Q: How does a small helical protein grip a surface that mixes acidic side chains, exposed aromatic rings and a basic loop? That is the problem posed by the ECF RNA polymerase sigma factor SigH from Bacillota.

The target sequence is: MDDIQYTERALGCERRLYRVAIALLRSDADAADAIQEAVFKGWMHREALRDGERFEAWLMRILVNECRNIQRKWKGRPEPLNEQIVSAQGAPDPALQDAIRRLPERLRLPLLLHHLEGYSLREISSILKIPETTAKSRLYQARSALRQALSPEVGR

The starting minibinder, 89 residues long, is: DELKKEKLKQYLLYANKKRKEFREQLRELRKLIYEEAEKNGGKNDELVKKYEELKKQQEEFDKNFDKFLKSNFSPEEIKEMEKKLDELQ

Predicted starting complex, target first:
């Protein structure tokens, strides 16, 4: 993949990268830095993209890794999940946005990758560096939690 | 006490300033590496080495600063002050 092709493909991902980065980081500045770093690392290693691997999933894996590096550096310790982030996710329904906001990151991130960005379980497993069985279980838990939170009979 | 909280605030502000400086330097190096690759065809190994060295310095700063804070303040004190400073942005 040459530089022009890479740049065009990376620009096509930018909105998706932003939505994930802001879900993991506390500020727009950190999200922008993570995206710039991930795009740069992808550019440096663009020959490592295999046939059959989707460019967006490959670049998203690099982004998530960079976001987690930033999380460690900013806190000096593991960060608890931040409830402020979800409003930037572009969910159309305020009740759905609020329910997503309340999910822990380990459930919220697989949900966002699958539901909003269309990644398969295999891709989510690769992006998040977790077993496919774990990704499937977390998606099930996330959907179950949302169903309960949005039900009039349970959400009271 | 209030003096201890003020010291913690100043340490965190210092760290935030240093992290911003690292981010700016890294951004400038990425720009140079992109420009050299476009003009000359390929990556400039010396610039890439400088970039990786700066990344390592950033990581060492964060590691050393984290050790310093944990030796002088409780995790709760650090978390509370970080939250206050994030709200002020």

A: Charges need partners to offset lost water, and rings favor nonpolar cover. At the start, the binder's first helix sets Arg23, Arg27 and Arg30 against the target's Asp30, Asp33 and Glu37, while binder Ile33 and Tyr34 cover target Phe40 and Trp43. Every structure and outcome here is computed, and none is measured.

Q: How does Q58I change predicted binding?

A: It leaves binding about as is. In the binder's second helix, glutamine and isoleucine alike only graze target Lys73, so the added hydrophobicity seems to have little to work with. The starting design remains the incumbent, the best so far, on which each change is made.

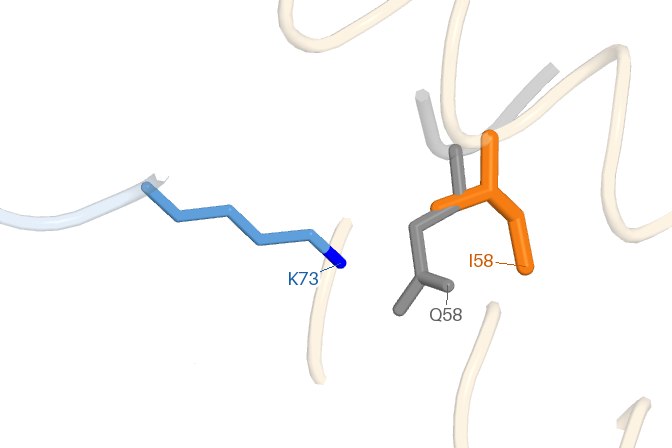
Q58I beside target Lys73, with the old side chain gray, the new one orange and the target's residues blue. Each close-up shows one of several predicted models, with close polar atoms joined by dashes; only those that persist from model to model count as bonds in the text.

Q: Weaker or stronger: the binder with K79L/E82Q?

A: Neither, by prediction, so the incumbent stays. In the third helix, binder position 79 has no lasting contact either way. Binder Glu82 gives up a salt bridge to target Arg77, and the glutamine merely brushes target Arg26, suggesting that this bridge is worth little.

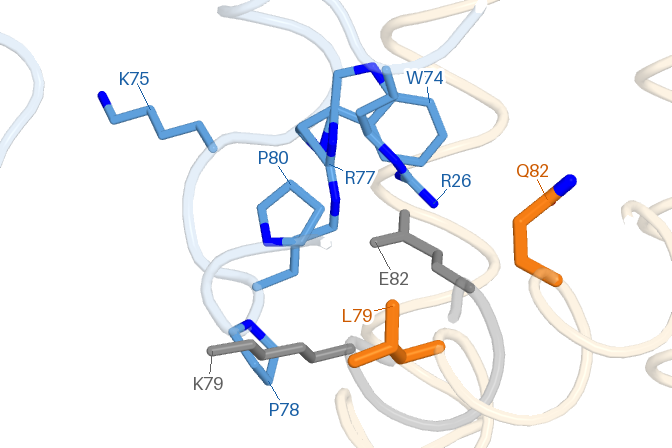
K79L/E82Q with target Arg26, Trp74, Arg77 and Pro78.

Q: What does N16I/R23W do to binding?

A: It impairs predicted binding and is dropped. Binder Arg23 bridges target Asp30 and Asp33, while Asn16, on the same helix, has no steady partner. Losing the positive charge may be the cost, but the variant cannot be placed reliably and neither change is isolated.

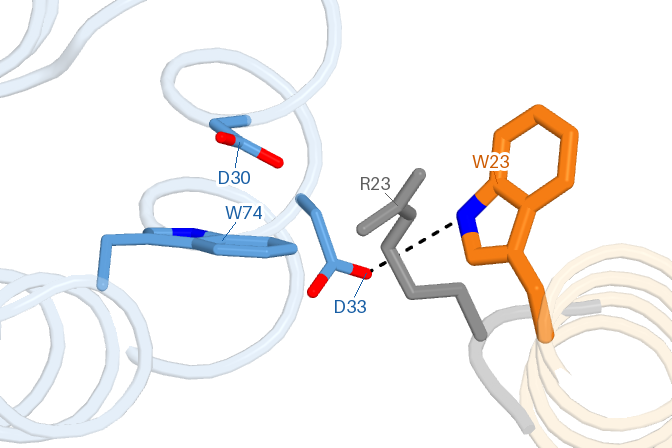
R23W with target Asp30, Asp33 and Trp74.

Q: Is R30Q/K43P/D86E an upgrade or a downgrade?

A: A large predicted downgrade, with no dependable bound structure. In the incumbent, Arg30 pairs with target Glu37, hydrogen-bonds to target Gln36 and lies against target Phe40. Binder loop residue Lys43 rests on target Trp43 and Met44, and binder Asp86 pairs with target Arg26. With separate patches disturbed together, the blame cannot be divided.

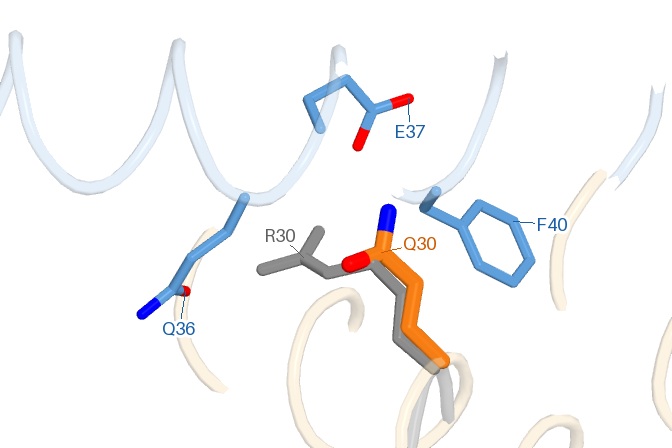
R30Q laid onto the earlier design's pose, with target Gln36, Glu37 and Phe40.

Q: How does F22I/D62F/D66N change binding?

A: It boosts predicted binding, and this design becomes the incumbent. On the binder's second helix, Asp62 lies against target Lys73, whereas Phe62 meets target Trp74, ring against ring. Binder Asp66 only skims target Lys75 and Arg77, while Asn66 hydrogen-bonds to the backbone of target Lys73. Position 22 makes no steady target contact with either side chain. Both new interactions plausibly help, but the credit belongs to the set.

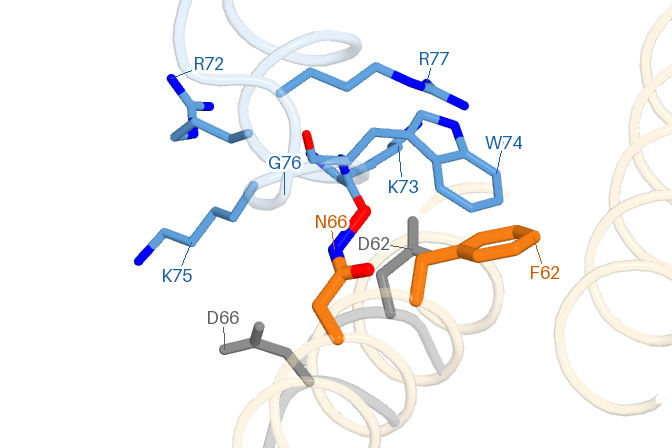
D62F/D66N with target Lys73, Trp74, Lys75 and Arg77.

Q: Weaker or stronger with R30I/V48Y/K55N?

A: Far weaker in the prediction, which finds no convincing way to dock it. Isoleucine cannot reproduce binder Arg30's polar bonds, and asparagine lacks the charge with which binder Lys55 now pairs with target Glu37. Tyrosine may also be too bulky where binder Val48 meets target Met44.

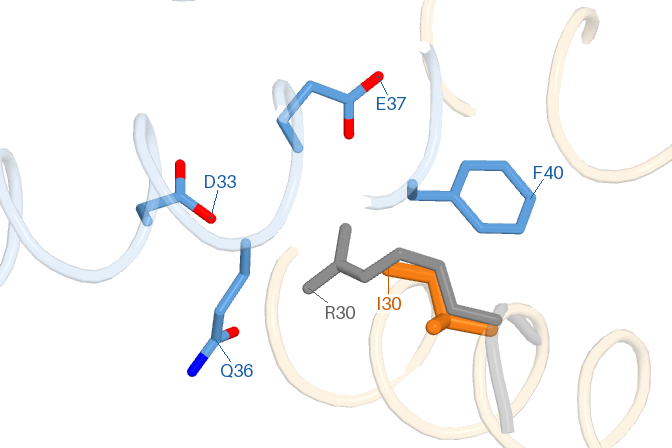
R30I laid onto the earlier design's pose, with target Asp33, Gln36, Glu37 and Phe40.

Q: Explain what E82Y does to binding.

A: It enhances predicted binding and is carried forward. The incumbent's Glu82 now only grazes target Trp74 and Arg77, whereas tyrosine settles against target Trp74, Gly76 and Arg77. Binder Phe65 also gains contact with target Trp74, and binder Lys43 with target Met44. This lone change earns the credit, probably because a broad ring covers the loop better than a carboxylate.

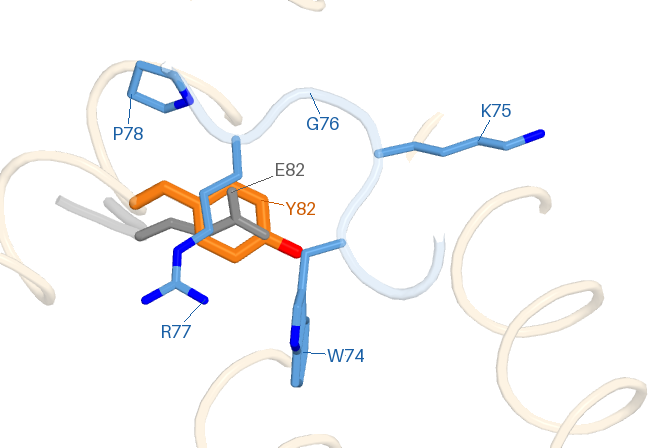
E82Y with target Trp74, Gly76 and Arg77, the old binder laid onto the new pose.

Q: Is the K83D variant an upgrade or a downgrade?

A: A predicted downgrade. Either side chain at this third-helix position hardly reaches target Pro78, so local contacts do not explain it. Elsewhere, binder Arg19 and Lys55 come near target Arg77 and Lys73 respectively, which might add repulsion.

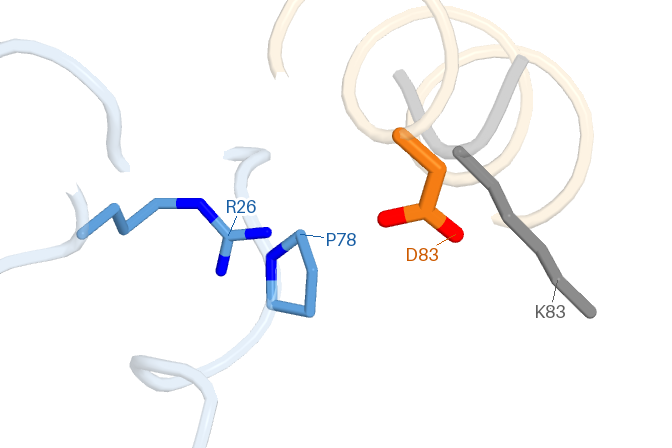
K83D with target Arg26 and Pro78, the old binder laid onto the new pose.

Q: How does Y51H/K55E change binding?

A: Predicted binding stays about level, and the incumbent stands. On the binder's second helix, His51 keeps tyrosine's contact with target Phe40 but loses its hydrogen bond to target Glu37. Reversing the charge at 55 turns repulsion from target Lys41 into a salt bridge, but trades a bridge to target Glu37 for repulsion from it and target Glu66. Gains and losses may cancel.

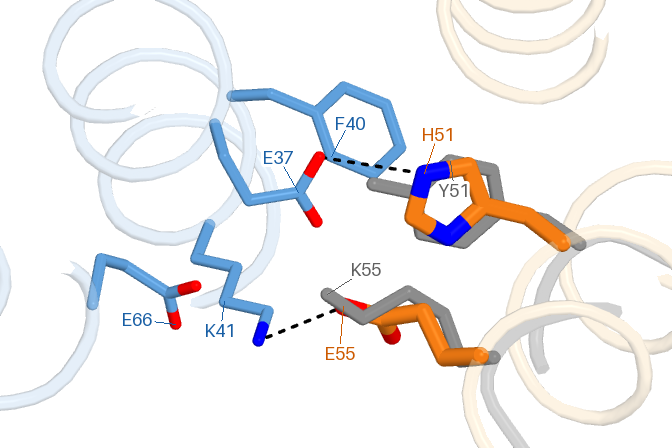
Y51H/K55E with target Glu37, Phe40, Lys41 and Glu66.

Q: Weaker or stronger: the design with R19K/R30A/Y51R?

A: Much weaker, as modelled, and its placement is uncertain. The incumbent's Arg19 engages target Asp30 and Trp74, while its Arg30 and Tyr51 both hold target Glu37 and Phe40. Altering both partners of that patch is a plausible cause, though no change is isolated.

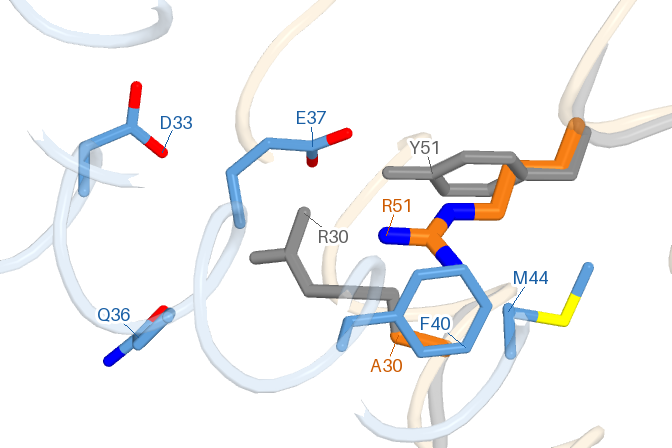
R30A/Y51R laid onto the earlier design's pose, with target Gln36, Glu37, Phe40 and Met44.

Q: What does A15I/R19Q do to binding?

A: It impairs computed binding. On the binder's first helix, Ala15 fits against target Trp74, yet the larger isoleucine scarcely meets it. Binder Gln19 still touches that ring but loses arginine's salt bridge to target Asp30, and binder Phe65 slips off the ring. Poorer fit and lost charge could both contribute.

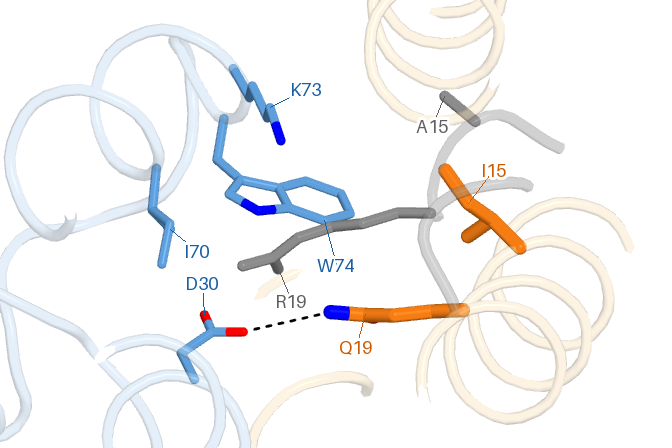
A15I/R19Q with target Asp30, Lys73 and Trp74.

Q: Upgrade or downgrade: Y34V/D86A?

A: A steep predicted downgrade, and the binder shifts position. Its Val34 still contacts target Phe40 and Trp43, as tyrosine does, but Ala86 on the third helix loses salt bridges to target Arg26 and Arg77. Those bridges are the likelier cause, although the smaller side chain at 34 may matter too.

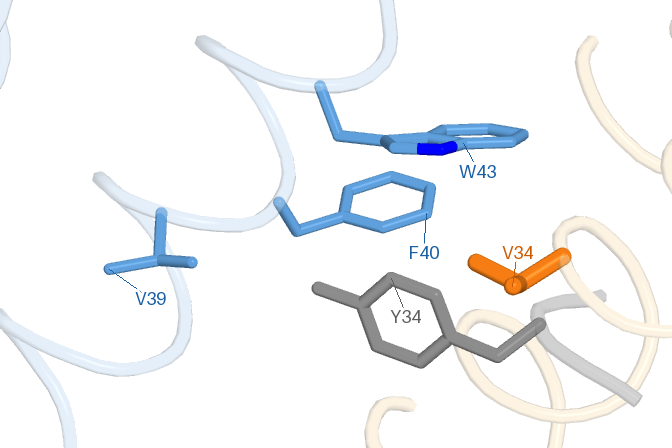
Y34V with target Val39, Phe40 and Trp43.

Q: Briefly, how does R19F/K55E change binding?

A: It boosts predicted binding, giving a new incumbent. Binder Phe19 gives up arginine's bridge to target Asp30 but lies against target Lys73 as well as Trp74. Binder Glu55 again swaps a bridge to target Glu37 for one to target Lys41. Since K55E brings no gain alongside Y51H, the ring may be the main contributor, but neither change appears alone.

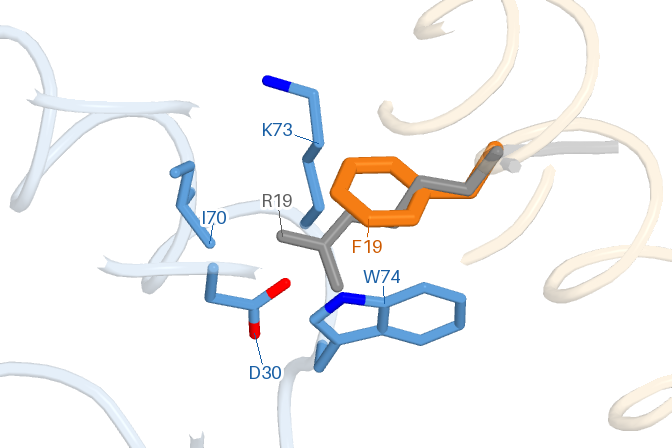
R19F with target Asp30, Ile70, Lys73 and Trp74.

Q: Weaker or stronger with R30K/N66D?

A: Far weaker, by prediction. Binder Lys30 retains target Glu37 and Phe40 but loses arginine's links to target Asp33 and Gln36, perhaps because one amine cannot span what a forked guanidinium can. Binder Asp66 gains a salt bridge to target Lys75 but forfeits the hydrogen bond to the backbone of target Lys73. Either loss could matter.

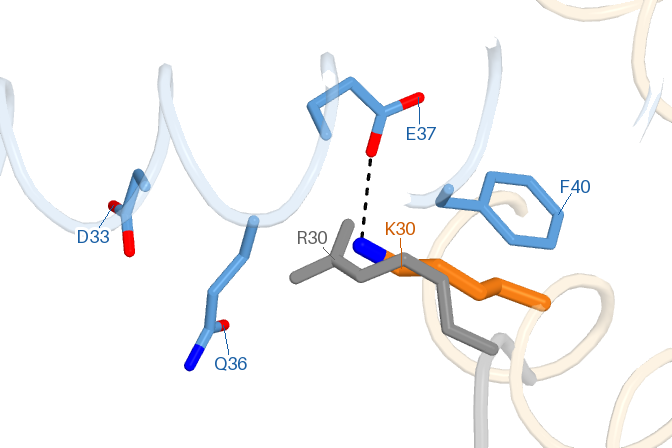
R30K with target Asp33, Gln36, Glu37 and Phe40.

Q: Explain what R30Q/N66Q does to binding.

A: It severely impairs predicted binding. Binder Gln66 keeps the backbone hydrogen bond, though it loses contact with target Lys75. Binder Gln30 touches target Phe40 and hydrogen-bonds to target Glu37, but arginine's salt bridges and its bond to target Gln36 vanish. That points toward position 30 without proving it.

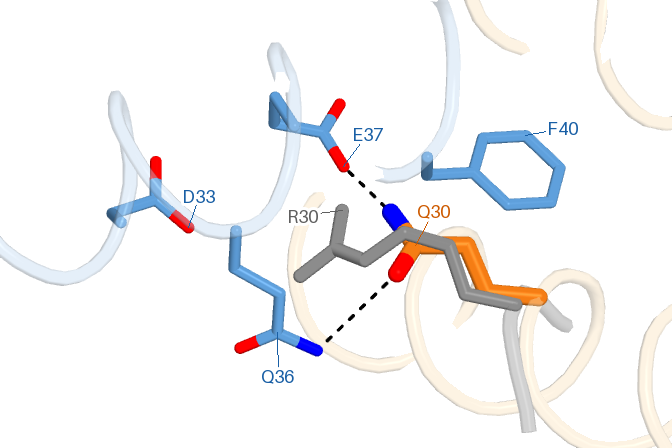
R30Q with target Asp33, Gln36, Glu37 and Phe40.

Q: Is F19Y/Y34E an upgrade or a downgrade?

A: Neither; the prediction is a sideways move, so the incumbent stays. Binder Tyr19 keeps the ring contacts and adds a hydrogen bond to target Asp30. Binder Glu34 holds target Phe40 but loses target Trp43. The effects may offset each other, or both may be small.

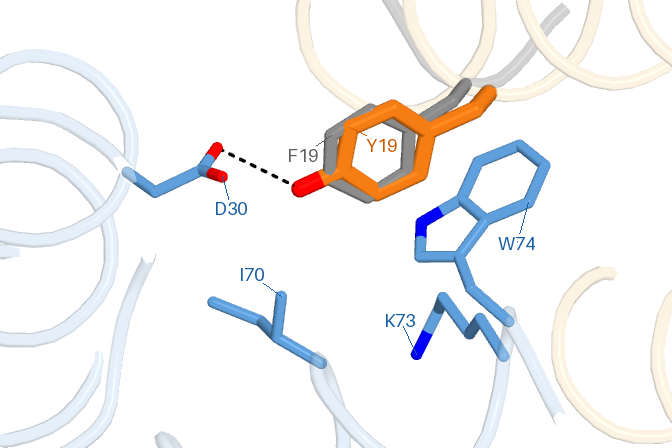
F19Y with target Asp30, Lys73 and Trp74.

Q: How does A15L/D86N change binding?

A: It sharply erodes predicted binding. Binder Asn86 has roughly aspartate's shape without its charge, and the bridges to target Arg26 and Arg77 disappear. Binder Leu15 loses alanine's fit against target Trp74, and binder Phe62 also leaves that ring. Both charge and size may be involved.

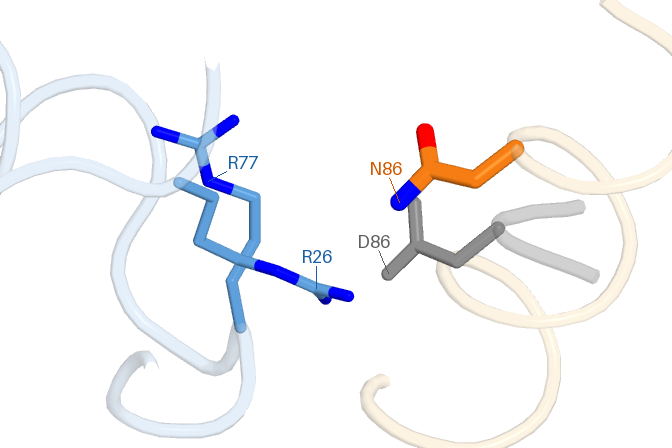
D86N with target Arg26 and Arg77.

Q: Weaker or stronger: the binder with A37G/D86A?

A: Much weaker, as computed. On the binder's first helix, Gly37 lacks the methyl group that rests on target Trp43, and glycine tends to loosen helices. Binder Ala86 again loses the bridges to target Arg26 and Arg77, a recurring loss that suggests the acid matters.

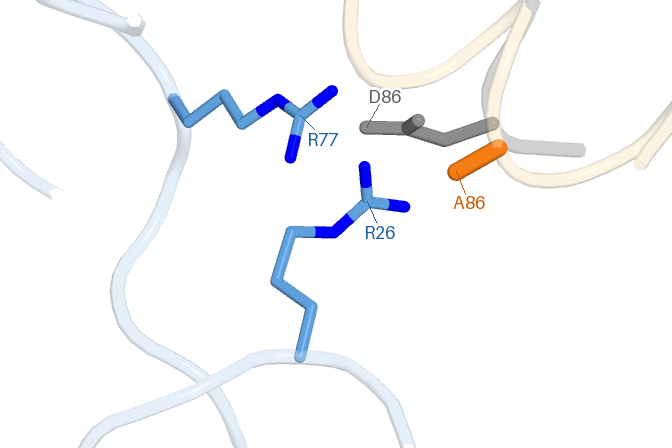
D86A with target Arg26 and Arg77.

Q: Which design comes out best overall?

A: The incumbent carrying R19F/F22I/K55E/D62F/D66N/E82Y, which has a confidently modelled interface and is predicted to bind far better than the start.

Its sequence is: DELKKEKLKQYLLYANKKFKEIREQLRELRKLIYEEAEKNGGKNDELVKKYEELEKQQEEFFKNFNKFLKSNFSPEEIKEMYKKLDELQ

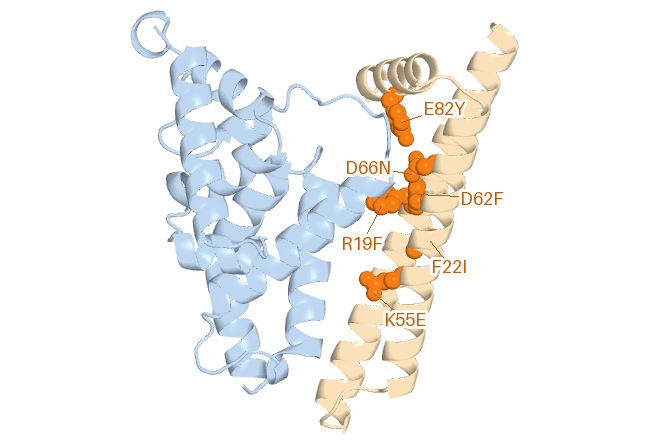
The final complex, with the target pale blue, the binder pale orange and side chains that differ from the start as orange spheres.

Q: What does this target want from a binder?

A: The predictions favor two charged anchors: binder Arg30 across target Asp33, Gln36 and Glu37, and binder Asp86 against target Arg26 and Arg77. Every design replacing either fares far worse, even with a similar side chain, although other changes always come along. Binder Arg23 adds a bridge to target Asp30.

They also favor covering the target's rings. Binder Ile33, Tyr34, Ala37 and Tyr51 cover the patch formed by target Phe40 and Trp43, with some apparent latitude at 34 and 51. Around target Trp74, the preferred binder has aromatics at 19, 62 and 82, with the clearest evidence for Tyr82, plus a small Ala15 and an Asn66 that bonds to the nearby target backbone.

The changes to avoid, on these predictions, are replacing the anchors, putting aspartate at binder position 83 and, less certainly, enlarging binder position 15 or removing the charge at 23. Not every salt bridge needs saving: binder positions 19 and 82 each form one along the way, yet both carry rings in the best design.